An arginine flanked by isoleucines stands out on a helix of the target, acyl carrier protein from Ruminococcus gnavus. The binder is an antibody Fv. All structures and binding outcomes here are computer predictions, not measurements.

Target: MRYRNMEIENEIRKIVCSHVDVVLDPDKIQNNGTFDLLGINSINFIRIIIELEEKYSCEFDIDMLSFDAYPNFGEFVKYVKSIVPEN

Starting design: VH: EVQLLESGGGLVQPGGSLRLSCAASGFTVRKSEMSWVRQAPGKGLEWVSAITPGIGLTYYADSVKGRFTISRDNSKNTLYLQMNSLRAEDTAVYYCARGLLLTTSPNELWGRGTLVTVSS VL: QSVLTQPPSVSAAPGQKVTISCSGSSSNIGKDSVSWYQQLPGTAPKLLIYDNSKRPSGIPDRFSGSKSGTSATLGITGLQTGDEADYYCGTADVSLKAFVFGGGTKLTVL

Numbering runs sequentially along each chain. Binder residues are marked heavy-chain or light-chain, and all others are the target's. Initially, Arg47 pairs with light-chain Asp32, while CDR-H3 lies against Ile43, Ile46 and Ile50. Each round is compared with the reference, the best design so far.

## Round 1

Heavy-chain Gly54, in CDR-H2, only grazes Glu59. What does changing glycine 54 to lysine do?

Result: Predicted affinity is much higher, and this becomes the reference. The lysine lies against Glu53 and Glu59 and hydrogen-bonds to the backbones of Glu53 and Cys58. Its positive tip probably suits this acidic patch.

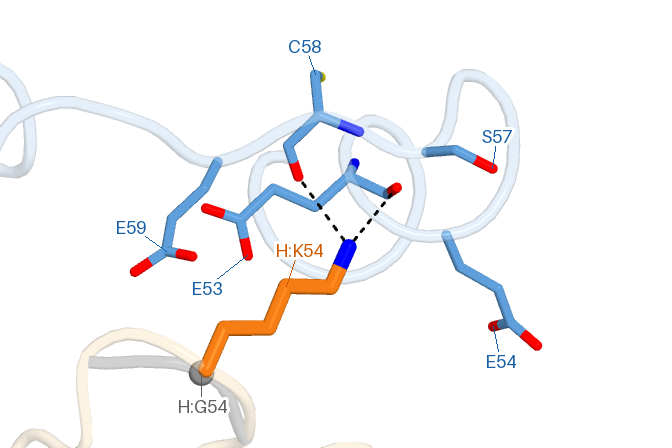
Heavy-chain glycine 54 (gray) to lysine (orange), with target Glu53, Cys58 and Glu59 (blue). Dashes in these pictures mark polar contacts in a single prediction; the text goes by what most predictions agree on, which may be fewer bonds.

## Round 2

Light-chain Lys97, in CDR-L3, brushes Ser42 and Ile43. How does lysine 97 to phenylalanine fare?

Result: Predicted affinity is about the same, so the reference stays. The ring rests on both residues, but heavy-chain Leu57 leaves Ile46, perhaps cancelling the gain.

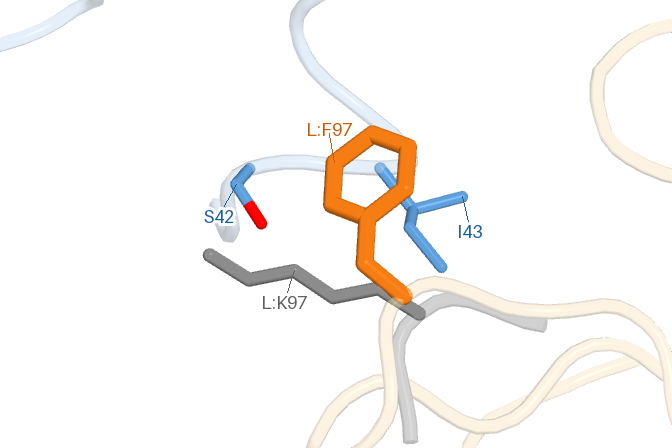
Light-chain lysine 97 to phenylalanine, with Ser42 and Ile43.

## Round 3

Heavy-chain Leu102, in CDR-H3, sits against Ile46, Arg47 and Ile50. What follows from leucine 102 to phenylalanine?

Result: The substitution is predicted to strengthen binding and joins the reference. Phenylalanine keeps those contacts, reaches Ile43 and hydrogen-bonds to Arg47 through its own backbone. The ring likely fills this hydrophobic patch better.

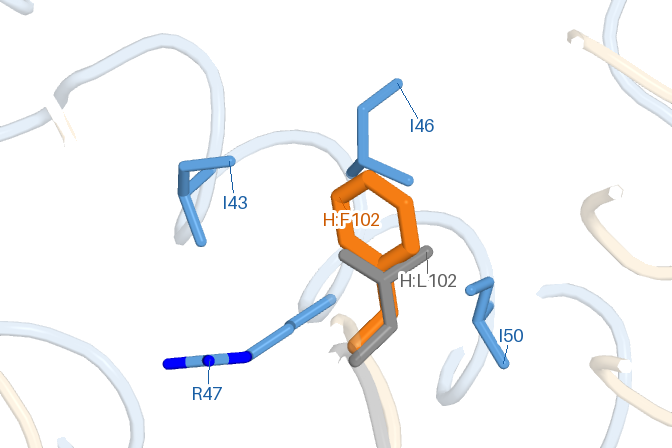
Heavy-chain leucine 102 to phenylalanine, with Ile43, Ile46, Arg47 and Ile50.

## Round 4

Heavy-chain Lys54 bonds to the Glu53 and Cys58 backbones. What about lysine 54 to tyrosine?

Result: Predicted affinity is much lower, and lysine stays. Tyrosine still contacts Glu53 and Glu59, suggesting that packing cannot replace the charge and hydrogen bonds.

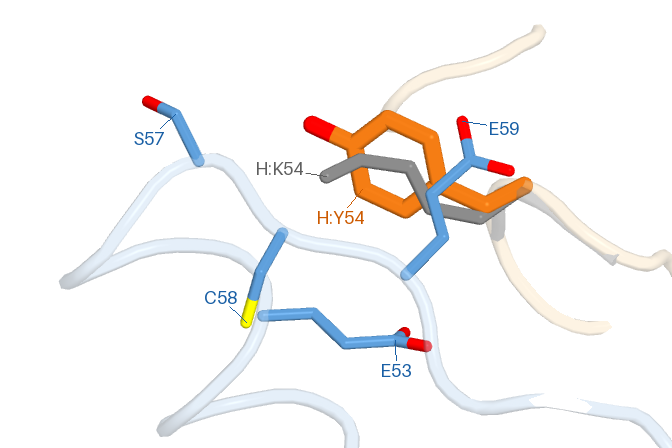
Heavy-chain lysine 54 to tyrosine, with Glu53, Cys58 and Glu59.

## Round 5

Heavy-chain Tyr59, in CDR-H2, just reaches Ile46. Does tyrosine 59 to phenylalanine matter?

Result: Predicted binding hardly changes, and tyrosine stays. The ring settles on Ile46 and heavy-chain Leu101 on Ile43, without evident benefit. The hydroxyl seems dispensable.

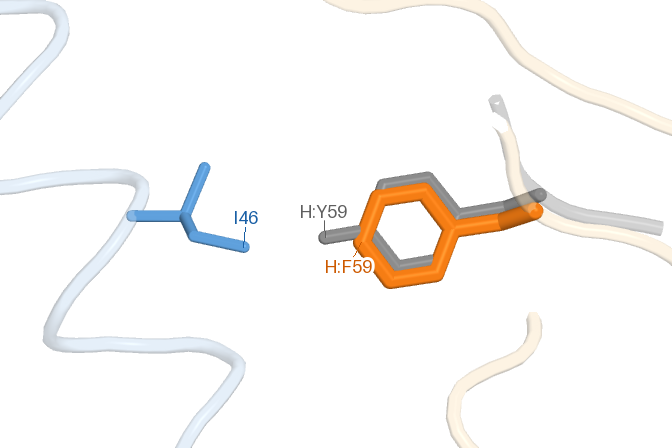
Heavy-chain tyrosine 59 to phenylalanine, with Ile46.

## Round 6

Heavy-chain Thr103, in CDR-H3, skims Ile50. What does threonine 103 to asparagine do?

Result: Predicted affinity is similar, so the reference holds. Asparagine makes no lasting contact, while heavy-chain Thr104 meets Arg47. The substituted position appears peripheral.

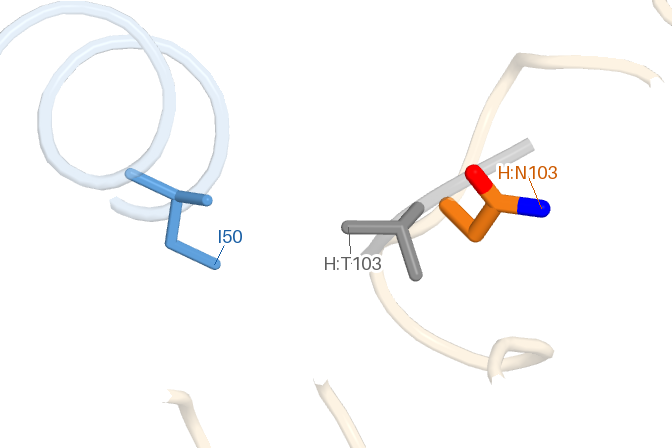
Heavy-chain threonine 103 to asparagine, with Ile50.

## Round 7

Heavy-chain Ile55 touches Ile62, and its backbone bonds to Glu59. The backbones of heavy-chain Leu101 and Phe102 bond to Arg47, with the ring covering the nearby isoleucines. What happens with isoleucine 55 to arginine, leucine 101 to tyrosine and phenylalanine 102 to leucine together?

Result: The trio is predicted to weaken binding greatly and is dropped. The arginine forms salt bridges with Glu53 and Glu59, while heavy-chain Lys54 and Arg30 lose those respective partners. The tyrosine gains Ile43, and the leucine loses Ile43 and Ile50. Reversing round 3 plausibly contributes, but no substitution is isolated.

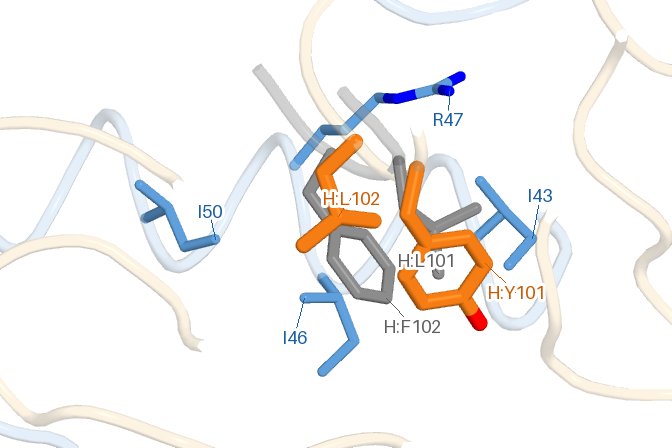
Heavy-chain leucine 101 to tyrosine and phenylalanine 102 to leucine, with Ile43, Arg47 and Ile50.

## Round 8

In CDR-H2, heavy-chain Pro53 contacts Ile50 and heavy-chain Leu57 contacts Leu65. Light-chain Ala92, in CDR-L3, grazes Ile43 and Arg47. How do proline 53 to isoleucine, leucine 57 to histidine and alanine 92 to aspartate combine?

Result: Predicted affinity falls sharply, and none is kept. The pose changes, with the isoleucine on Ile50, the aspartate on Ser42, and the histidine touching Leu65 and hydrogen-bonding to Glu53. Losing proline's rigidity or adding polarity near hydrophobic residues could be responsible.

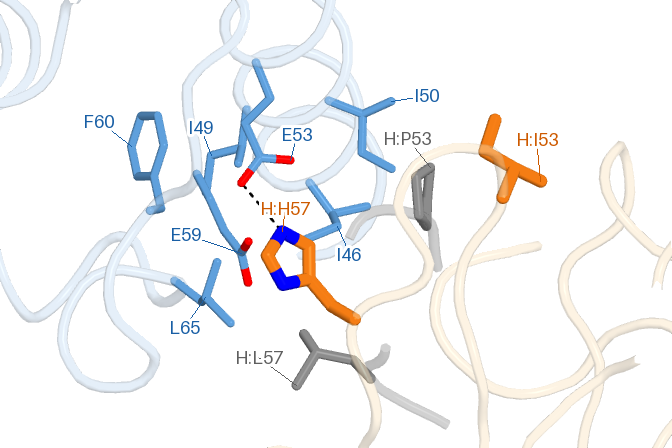
Heavy-chain proline 53 to isoleucine and leucine 57 to histidine, with Ile50, Glu53 and Leu65.

## Round 9

Heavy-chain Leu57 rests on Leu65, while light-chain Ala92 and Lys97 both brush Ile43. What about leucine 57 to tryptophan, alanine 92 to valine and lysine 97 to tyrosine?

Result: Binding is predicted to weaken greatly, so the reference stands. No reliable pose emerges. Three bulkier side chains may crowd the interface, but no contacts confirm this.

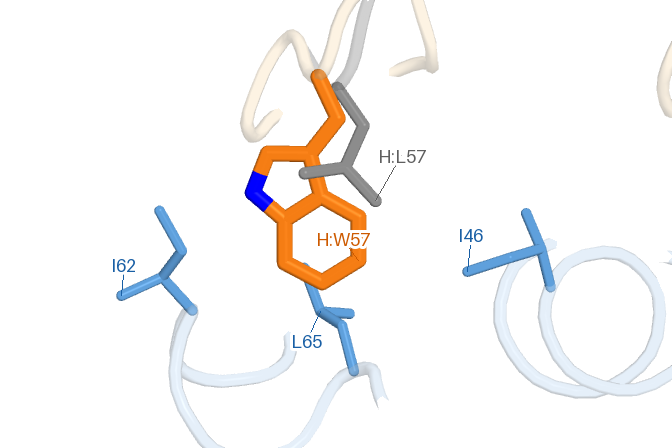
Heavy-chain leucine 57 to tryptophan, laid onto the reference pose, with Ile46, Ile62 and Leu65.

## Round 10

Heavy-chain Phe102 covers Ile43, Ile46, Arg47 and Ile50. How does phenylalanine 102 to tryptophan compare?

Result: Predicted affinity is far lower, and phenylalanine stays. Tryptophan keeps the same partners and nearby packing increases, so the contacts do not explain the loss. The larger ring may fit with strain.

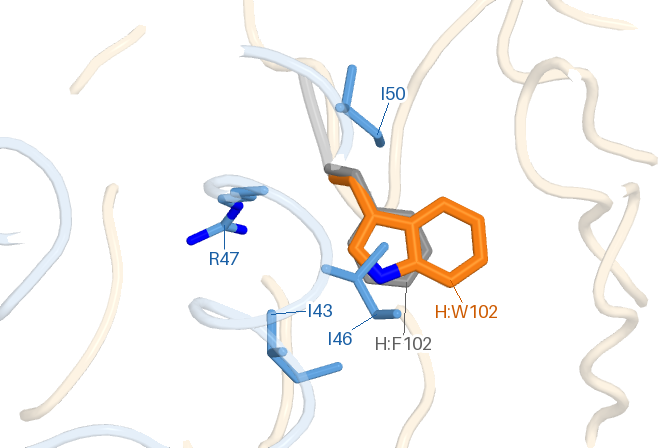
Heavy-chain phenylalanine 102 to tryptophan, with Ile43, Ile46, Arg47 and Ile50.

## Round 11

Heavy-chain Arg30, in CDR-H1, forms a salt bridge with Glu59. What does arginine 30 to phenylalanine do?

Result: It is predicted to weaken binding substantially and is discarded. The ring finds no steady partner, and the lost charge pair is the likely cost.

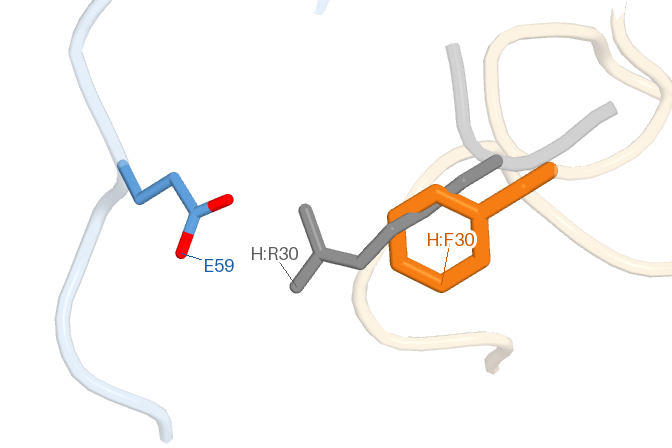
Heavy-chain arginine 30 to phenylalanine, with Glu59.

## Round 12

Heavy-chain Lys54 reaches the backbones of Glu53 and Cys58. How does lysine 54 to threonine fare?

Result: Predicted affinity drops steeply, so lysine remains. Like tyrosine, threonine touches Glu53 and Glu59 without the hydrogen bonds, again suggesting a preference for a long, positive side chain.

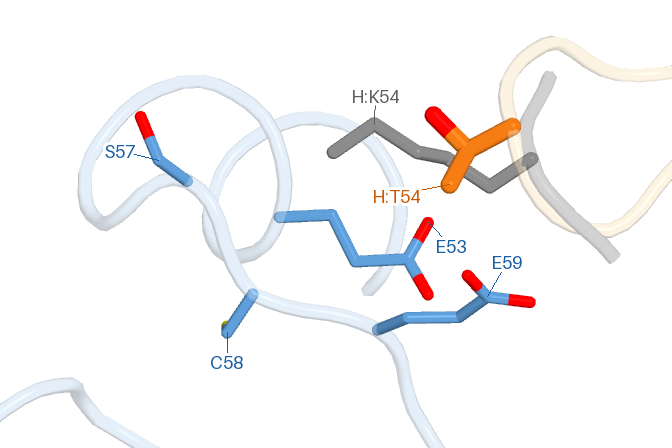
Heavy-chain lysine 54 to threonine, with Glu53, Cys58 and Glu59.

## Round 13

Light-chain Lys31, in CDR-L1, lightly touches Asp21 and Asn41. What follows from lysine 31 to tyrosine?

Result: Predicted affinity is lower, and lysine stays. Tyrosine contacts Asp21, Asn41 and Ile43, and hydrogen-bonds to Asn41 and the Asn44 backbone. These gains leave the decline unexplained, though losing a positive charge near Asp21 may matter.

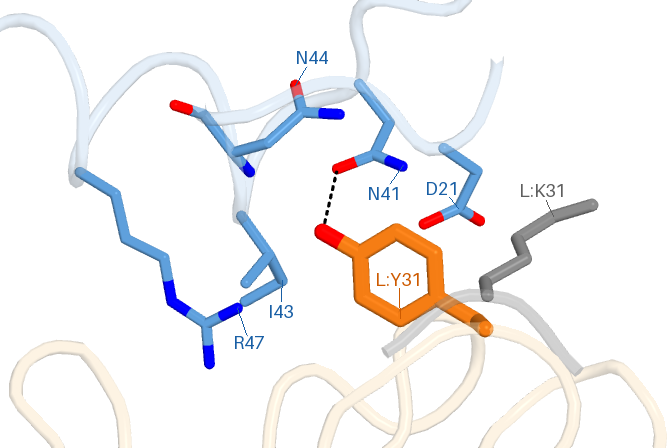
Light-chain lysine 31 to tyrosine, with Asp21, Asn41, Ile43 and Asn44.

## Round 14

Heavy-chain Thr103 scarcely meets Ile50. What does threonine 103 to methionine change?

Result: Predicted affinity is essentially level, and the reference holds. Methionine lies on Ile50 and heavy-chain Ile55 regains Leu65, but this extra packing apparently adds little.

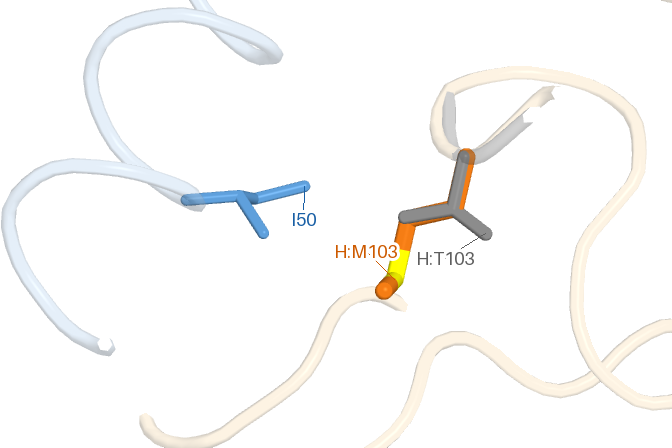
Heavy-chain threonine 103 to methionine, with Ile50.

## Round 15

Heavy-chain Phe102 nestles among Arg47 and the helix's isoleucines. What about phenylalanine 102 to tyrosine?

Result: The substitution is predicted to weaken binding severely and is dropped. Without a dependable pose, one can only infer that the hydroxyl is costly to bury.

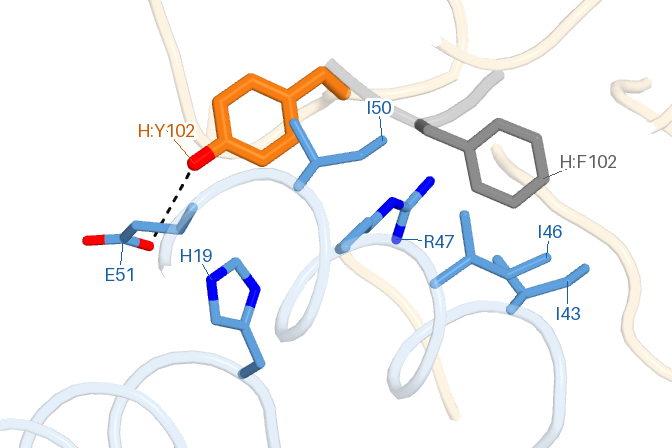
Heavy-chain phenylalanine 102 to tyrosine, with Ile43, Ile46, Arg47 and Ile50.

## Round 16

Heavy-chain Phe102 touches positively charged Arg47 as well as the isoleucines. How does phenylalanine 102 to glutamate fare?

Result: Predicted affinity is much lower, so phenylalanine remains. The pose is again uncertain. Any attraction to Arg47 probably cannot repay placing a charge on hydrophobic surface.

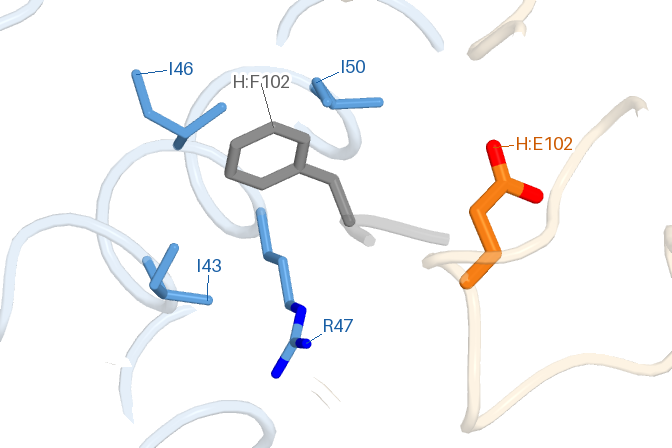
Heavy-chain phenylalanine 102 to glutamate, laid onto the reference pose, with Ile46, Arg47 and Ile50.

## Round 17

Heavy-chain Lys54 bonds to Glu53 and Cys58, heavy-chain Ile55 contacts Glu59 and Ile62, and light-chain Asp93, in CDR-L3, grazes Ile43. What comes of lysine 54 to arginine, isoleucine 55 to arginine and aspartate 93 to glutamate?

Result: Predicted affinity is higher, and all three enter the reference. Heavy-chain Arg55 forms salt bridges with Glu53 and Glu59, rests on Leu65 and hydrogen-bonds to the Phe60 backbone. Heavy-chain Arg54 merely brushes Glu54, light-chain Glu93 has no stable contact, and heavy-chain Arg30 loses its salt bridge. Contacts with Asn41, Ile43 and Ile50 appear elsewhere. Heavy-chain Arg55 may take over the acidic patch, but it is never tested alone, and it makes the same contacts in round 7 with the opposite outcome.

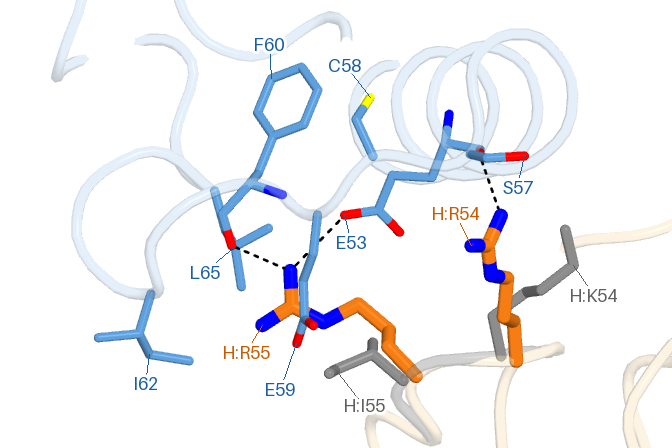
Heavy-chain lysine 54 and isoleucine 55 to arginine, with Glu53, Glu59 and Phe60, the earlier binder laid onto the variant's pose.

## What the predictions favor

The best design comes from round 17, with far higher predicted affinity than the start. It carries heavy-chain Arg54, Arg55 and Phe102, and light-chain Glu93.

Final design: VH: EVQLLESGGGLVQPGGSLRLSCAASGFTVRKSEMSWVRQAPGKGLEWVSAITPRRGLTYYADSVKGRFTISRDNSKNTLYLQMNSLRAEDTAVYYCARGLLFTTSPNELWGRGTLVTVSS VL: QSVLTQPPSVSAAPGQKVTISCSGSSSNIGKDSVSWYQQLPGTAPKLLIYDNSKRPSGIPDRFSGSKSGTSATLGITGLQTGDEADYYCGTAEVSLKAFVFGGGTKLTVL

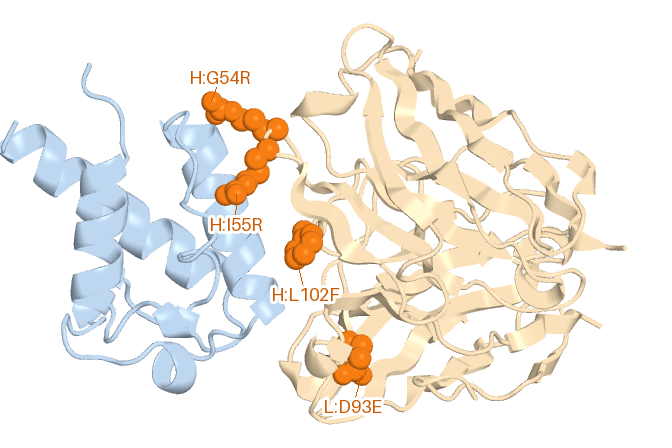
The final complex, target pale blue and binder pale orange, with side chains changed from the start as orange spheres.

Against Ile43, Ile46, Arg47 and Ile50, the predictions favor phenylalanine at heavy-chain 102. Leucine does less well, and tryptophan, tyrosine and glutamate far less. Heavy-chain Pro53, Leu57 and Leu101 and light-chain Val94 supply surrounding hydrophobic contacts, while light-chain Asp32 pairs with Arg47.

Near Glu53 and Glu59, they favor long, positive side chains: heavy-chain Arg30 with Lys54, or arginines at heavy-chain 54 and 55 in the final combination. Lysine is also preferred to tyrosine at light-chain 31, near Asp21.

They disfavor stripping these positive charges and adding bulk or polarity to the central ring. Extra packing at the margins, at heavy-chain 59 and 103 or light-chain 97, brings no clear predicted gain.